The target was the probable flagellum biosynthesis repressor protein FlbT, from Hyphomicrobiales: MKSTFKISLKANEKIYINGAVLRVDRKTAIEILNDVNFLLENHILQASDATTPLKQLYFIVQIMLMAPNETDPAMVVYKNQMPGLLAAFENEHILSELKDIDRMVHQKMYFEAMRSTRALFPLEAQILASAPSTEMPMAESEFMGANRMAMR

The starting binder was a 72-residue minibinder: MIKELLEELLEVQEKLLKKFIEKYKEFLEEIEEEGEEDEEENEEKKKRYEKMIKVLEKDYENNKEVVKKYFQ

Predicted complex (target, then binder):
């Protein structure tokens, strides 16, 4: 059974599909009937927002999705950064997902890789908040789940 | 277009590295004031900071080389 995606686009909203950029002139529903790389405008990460290690990974894979015929420089950056990510995180779920993401990227499954990376953002935020910041992270009671997992 | 996107990423990488170094220095000042309390937890956090900073430094330097190689 093939995967399908039903997408509603607002008027003037863009979708990136396999290197093409499409814009609709009115509210439109489309159904993608097979596996292709696509990116909705609200899933695009700006470079200025790539402010964590996993958001930088997302942004690098995004470049490969948006320019699939010119991926060599972004792929070198990706290959240089992935080992550091695997070394820096101790959370087992993040490590397991990073290995799956790596497989997806090498299979040119950029959309799936981005989706899996995005799903890790809340957990990354919890882990990074346990390090000192300009604002106190969540109260210890709210934060304790992630800390106890990392310590155990 | 790819050059510009990677140069923007490089700029953000530099800012992120500087931010972590600054927060690491703040952390070291805090634990110096705490004395013996939470020594094992503090040593674990120290190791996390040092590892992350090392990773970010390597990423920044490697990305600079990629931009130079492919676009200069």
């Amino acid at each position: 059974m093939k995967s399908t995606f039903k997408i509603s686009l607002k008027a003037n909203e863009k979708i990136y599909i396999n290197g093409a950029v499409l814009r609709v002139d009115r509210k439109t529903a489309i159904e993608i009937l097979n596996d292709v790389n696509f990116l909705l405008e609200n899933h695009i990460l700006q470079a200025s927002d790539a402010t964590t290690p996993l958001k930088q990974l997302y942004f690098i894979v995004q470049i490969m999705l948006m320019a699939p015929n010119e991926t060599d420089p972004a792929m070198v950056v990706y290959k240089n950064q992935m080992p550091g990510l695997l070394a820096a995180f101790e959370n087992e779920h993040i490590l397991s997902e990073l290995k799956d993401i790596d497989r997806m990227v090498h299979q040119k499954m950029y959309f799936e890789a981005m989706r899996s990376t995005r799903a890790l953002f809340p957990l990354e935020a919890q882990i990074l908040a346990s390090a000192p910041s300009t604002e106190m992270p969540m109260a210890e009671s709210e934060f304790m789940g992630a800390n106890r997992m990392a310590m155990r | 277009m790819i050059k510009e996107l990677l140069e923007e990423l490089l700029e953000v990488q530099e800012k992120l590295l500087k931010k972590f170094i600054e927060k690491y220095k703040e952390f070291l000042e805090e634990i110096e004031e705490e004395g013996e309390e939470d020594e094992e937890e503090n040593e674990e956090k120290k190791k996390r900071y040092e590892k992350m900073i090392k990773v970010l430094e390597k990423d920044y330097e490697n990305n600079k080389e990629v931009v130079k190689k492919y676009f200069q």

The site lay mainly on target helices. The binder's first helix covered target A47, T51, T52 and the nonpolar F59, I60 and I63, while its second ran from target P73 to A88. All structures and binding effects here were computational predictions, with no experimental measurement behind them. The starting sequence served as the first working design.

Design 1 combined E8->Y, K23->I, N63->W and V66->S. Binder E8 had rested on target A47 and V66 on target P73, V76 and V77; N63 had grazed target V77, and K23 had no steady partner. The variant was predicted to lose much of its affinity and was dropped. No reliable pose emerged. A polar serine in that nonpolar patch was a plausible cause, though not an isolated one.

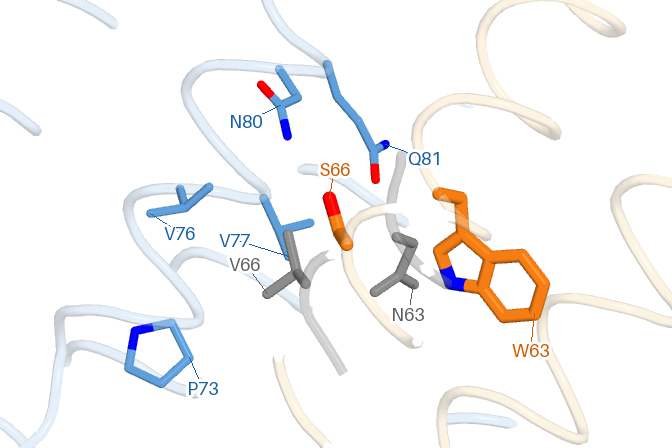
V66->S and N63->W laid onto the earlier pose near target P73, V76, V77 and Q81, with old side chains gray, new ones orange and target residues blue. The close-ups each come from a single predicted structure, whose polar contacts are dashed; the text goes by what most predictions agree on, which may be fewer bonds.

Design 2 made the single replacement E41->I, at a second-helix position without steady target contact. The modelled binder was about equally potent, so the working design stood. Isoleucine found no partner either, which probably explained the indifference.

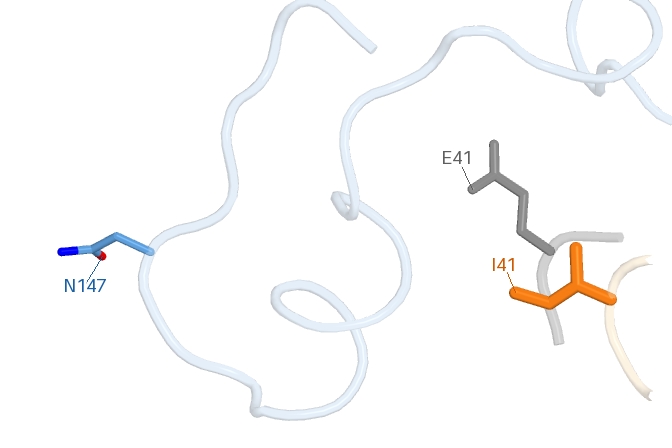
E41->I with target N147.

Design 3 carried V12->Y, L16->Y, F20->L and N62->H. Binder L16 had lain against target T51 and T52, and N62 against target N80. V12 had brushed the target around A47 and Q56, and F20 had brushed target L128. Together the replacements were predicted to disfavor binding and were discarded. Y12 settled on target A47 and S48 and H62 hydrogen-bonded to target N80, but Y16 barely reached target T51 and L20 held nothing steadily. Lost packing may have outweighed the new contacts.

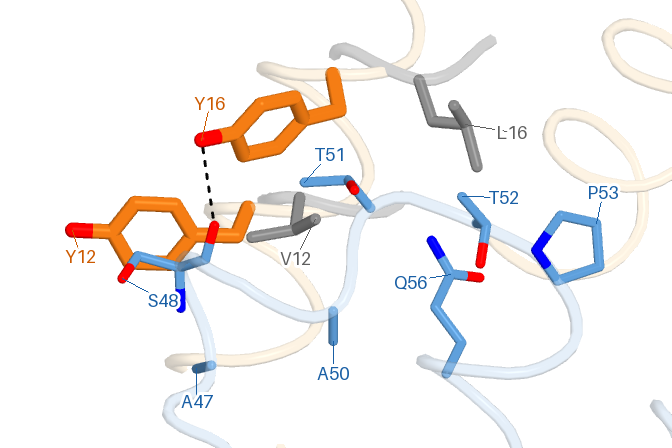
V12->Y and L16->Y beside target A47, S48, T51 and T52.

Design 4 introduced Q13->A, Y49->S, D59->A and V66->N. Binder Q13 had hydrogen-bonded to target Q56 and Q81, D59 had leaned on that same Q81, and Y49 had skimmed target P132. V66 had covered target P73, V76 and V77. Computed affinity fell sharply, and the variant was rejected. It had no dependable pose. Removing hydrogen bonds and again making position 66 polar could each have contributed.

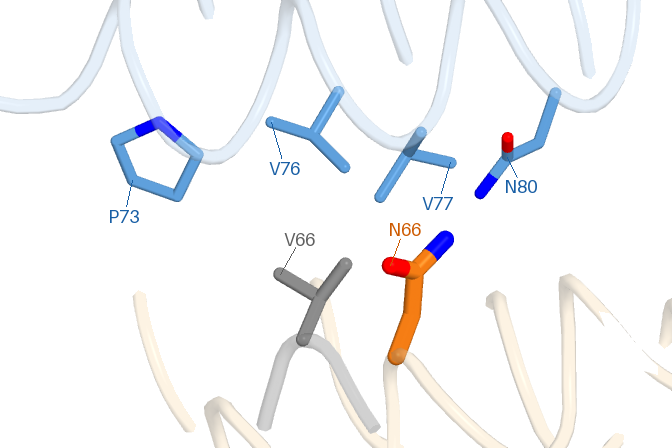
V66->N near target P73, V76, V77 and N80.

Design 5 joined L9->I, K45->R, R48->A and K51->I. Binder L9 had nestled against target Q56, F59 and I60. K51 had touched target A88 and hydrogen-bonded to the backbone of target A87, while K45 and R48 had only grazed target S130. The binder was modelled as far less potent and was set aside, with no convincing placement. Isoleucine branches closer to the backbone than leucine and cannot donate lysine's hydrogen bond, so either position 9 or 51 might have suffered.

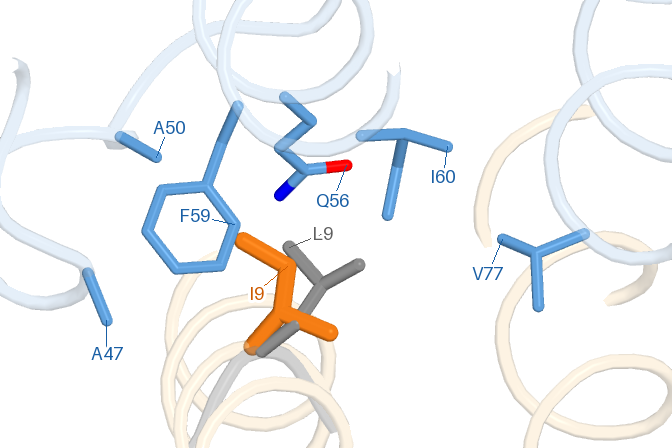
L9->I facing target Q56, F59 and I60.

Design 6 tested L6->F, where the leucine had contacted target I63 and P73. The replacement was computed to be roughly neutral for binding and was not kept. The ring also reached target A74 and V77, but binder I2 lost target A67 and E70, so the changes may have cancelled.

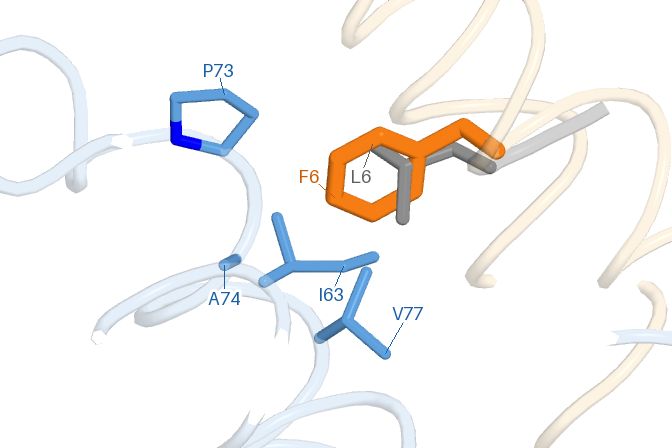
L6->F among target I63, P73, A74 and V77.

Design 7 combined L9->A, F20->I, F27->E and Y49->M. Binder L9 had sat on target Q56, F59 and I60; F20 and Y49 had lightly met target L128 and P132, respectively, and F27 had no lasting contact. A large loss of affinity was predicted, leaving the working design unchanged. No trustworthy pose was found. Alanine probably left a gap at position 9, although replacing three aromatic residues might also have unsettled the binder's fold.

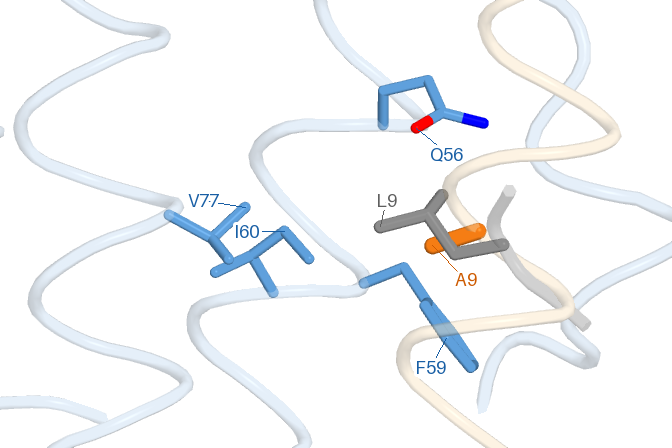
L9->A opposite target Q56, F59 and I60.

Design 8 made K45->N, at a lysine that had just reached target S130. Predicted potency stayed about the same, and the replacement was not adopted. The pose shifted and asparagine grazed target R148, apparently exchanging one marginal contact for another.

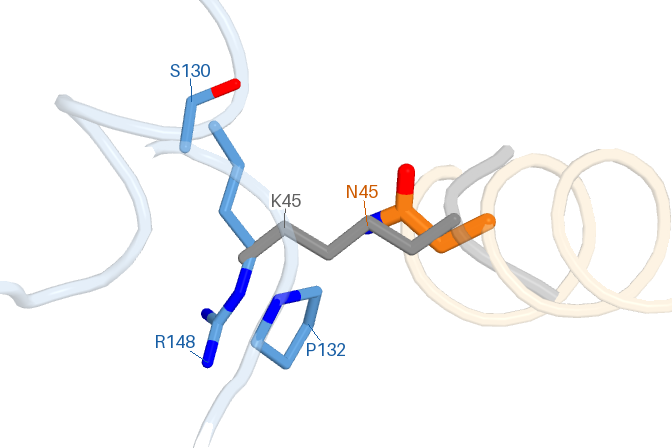
K45->N with target S130, P132 and R148.

Design 9 tested R48->W, where the arginine had likewise only skimmed target S130. The replacement was predicted to favor binding, and this became the working design. Tryptophan packed against target L128, A131 and P132. Its broad ring probably suited that nonpolar surface better than a flexible, charged chain. The gain came even though binder Q13 lost its hydrogen bond to target Q56, and binder K51 and M52 gave up some packing.

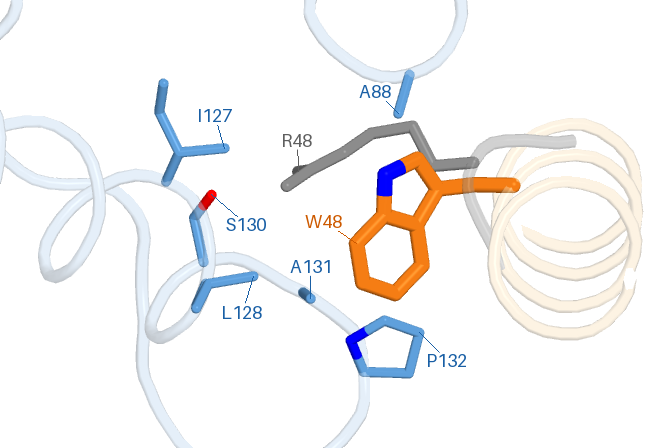
R48->W beside target L128, S130, A131 and P132.

Design 10 made I2->V near the start of the first helix, where isoleucine had touched target I63, A67, E70 and P73. The variant was expected to gain affinity and became the working design, retaining W48. Valine kept those partners except A67. Elsewhere, binder V12, F20 and K51 now packed on target A50, L128 and A88, respectively, suggesting that the smaller side chain let the binder seat better.

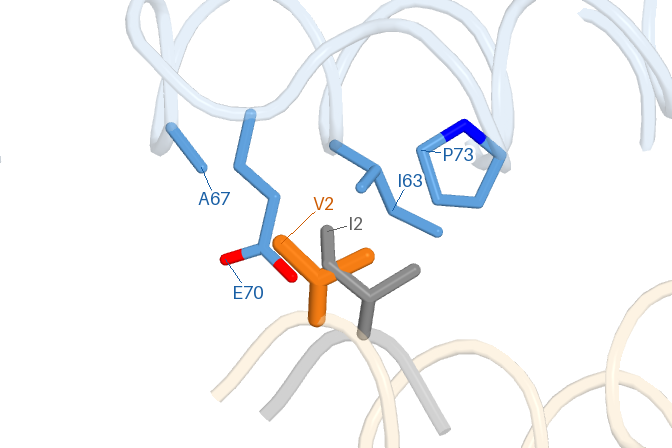
I2->V near target I63, A67, E70 and P73.

Design 11 tried E34->Y, at a first-helix residue with no steady partner. The binder was modelled as about equally potent, so E34 stayed. Tyrosine made no lasting contact, presumably because it lay too far from the target.

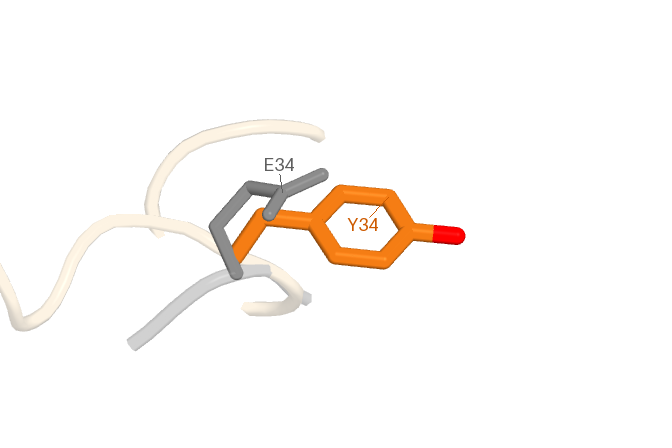
E34->Y, with the old binder laid onto the new pose and no target residue near enough to draw.

Design 12 carried V2->K, L5->E, E8->Y and K51->M. Binder V2 had contacted target I63, E70 and P73, L5 had covered target F59 and I63, and E8 had met target A47. K51 had engaged target A88 and the backbone of A87. The set was predicted to disfavor binding strongly and was dropped. The pose was unresolved. Charges against nonpolar target residues were likely culprits, though methionine also could not supply the hydrogen bond from position 51.

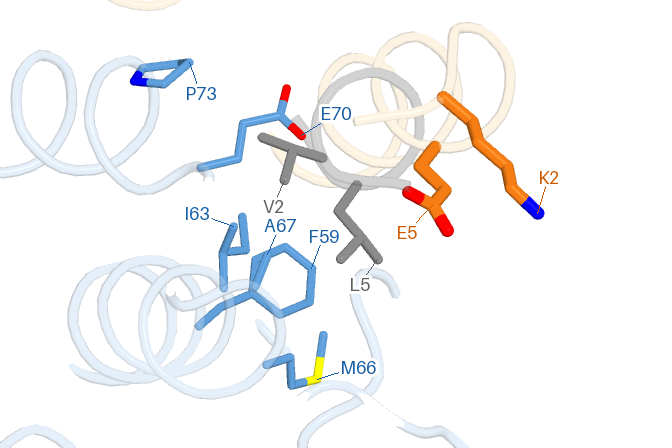
L5->E and V2->K laid onto the earlier pose by target F59, I63, E70 and P73.

Design 13 introduced Q13->Y, E37->W, D59->H and Y70->I. Binder Q13 had hydrogen-bonded to target Q81, which D59 also touched. Binder Y70 had lain across target D72, P73 and V76, while E37, in the loop, had no regular partner. The variant was predicted to lose a great deal of affinity and was rejected. No credible pose formed. Crowding around target Q81 or loss of the ring at binder position 70 could have been responsible.

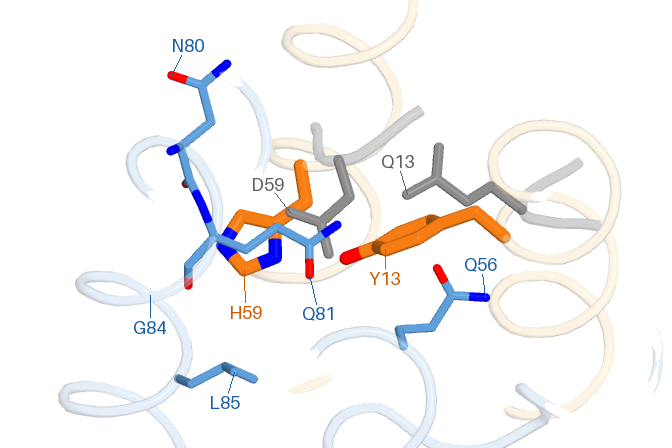
D59->H and Q13->Y around target Q56, N80 and Q81.

Design 14 combined L5->A, V12->A, K51->R and N62->D. Binder L5 had rested on target F59 and I63, V12 on target A50, and N62 on target N80. K51 had touched target A88 and bonded to the backbone of A87. The modelled binder was more potent, and all these replacements entered the working design. A5 and D62 kept their predecessors' partners, and the backbone of A12 hydrogen-bonded to target Q56. R51 preserved the bond to target A87 and added a salt bridge to target E90. Smaller side chains may have let the first helix approach more closely, but no single replacement could be credited.

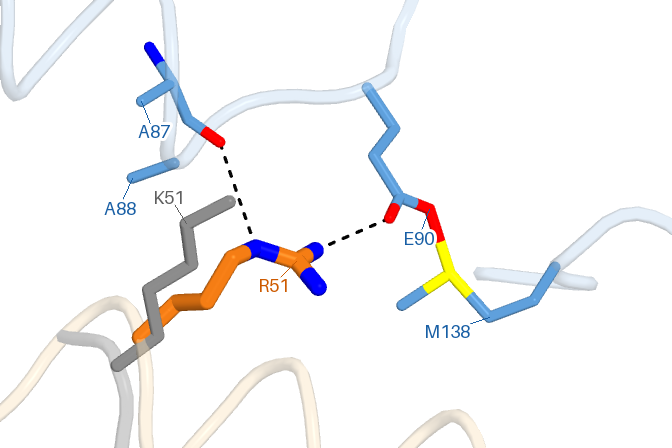
K51->R beside target A87, A88 and E90.

Design 15 made K45->R, at a lysine that by then lay against target A131 and P132. The replacement was computed to be about neutral for binding and was not retained. Arginine kept target A131 and traded P132 for a hydrogen bond to the backbone of target S130, apparently an even exchange.

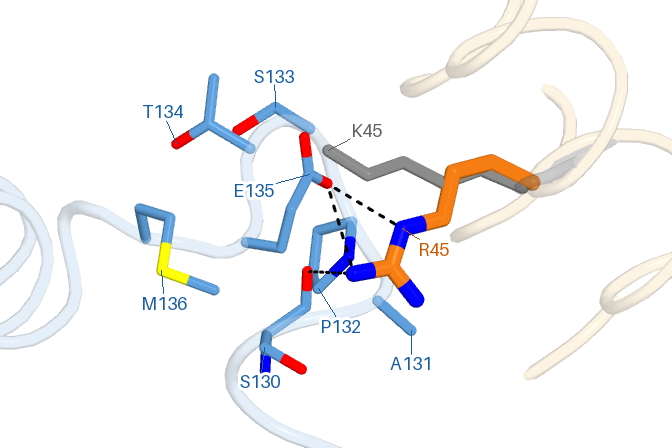
K45->R near target S130, A131 and P132.

Design 16 tested R51->K, where arginine had bonded to the backbone of target A87 and paired with target E90. The variant was predicted to keep about the same affinity, so R51 remained. Lysine preserved the backbone bond without the salt bridge. That suggested the bridge added little, and that design 14 owed more to its other replacements.

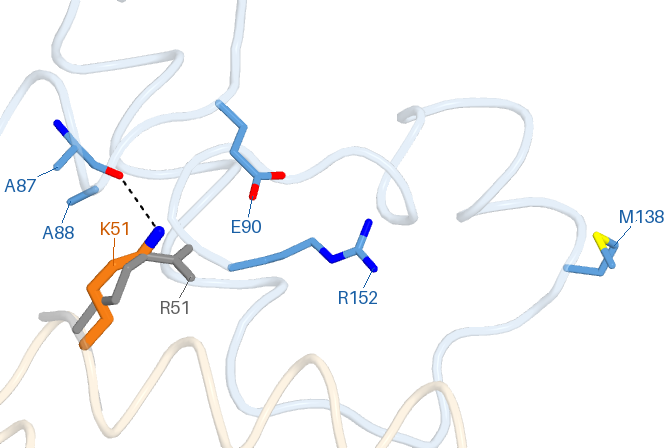
R51->K with target A87, A88 and E90.

The best overall was design 14, carrying I2->V, L5->A, V12->A, R48->W, K51->R and N62->D. Its interface was confidently modelled, and its predicted binding far exceeded that of the start: MVKEALEELLEAQEKLLKKFIEKYKEFLEEIEEEGEEDEEENEEKKKWYERMIKVLEKDYEDNKEVVKKYFQ

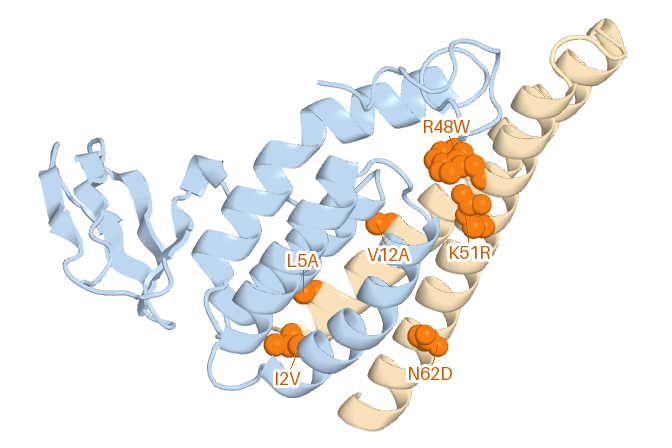
The whole final complex, with the target pale blue, the binder pale orange and side chains differing from the start as orange spheres.

For this target, the predictions favored a nonpolar first-helix face over target F59, I60 and I63, with valine at binder position 2, leucine at 9 and either leucine or phenylalanine at 6. Alanines at 5 and 12 and aspartate at 62 did well as part of a group. On the second helix, the clearest gain came from tryptophan at 48, which finally packed on target L128 and hydrogen-bonded to the backbone of target A88. Lysine or arginine at 51 served to bond the backbone of target A87. The favored design also kept binder Q13 and D59 at target Q81, L16 on target T51 and T52, and V66 and Y70 over target P73 and V76.

The predictions argued against charges at binder positions 2 and 5, polar residues at 66, tyrosines at 8, 12 and 16, and giving up L9, Q13 or the basic residue at 51, although each warning came from combined replacements. Changes at 34, 41 and 45 made little predicted difference.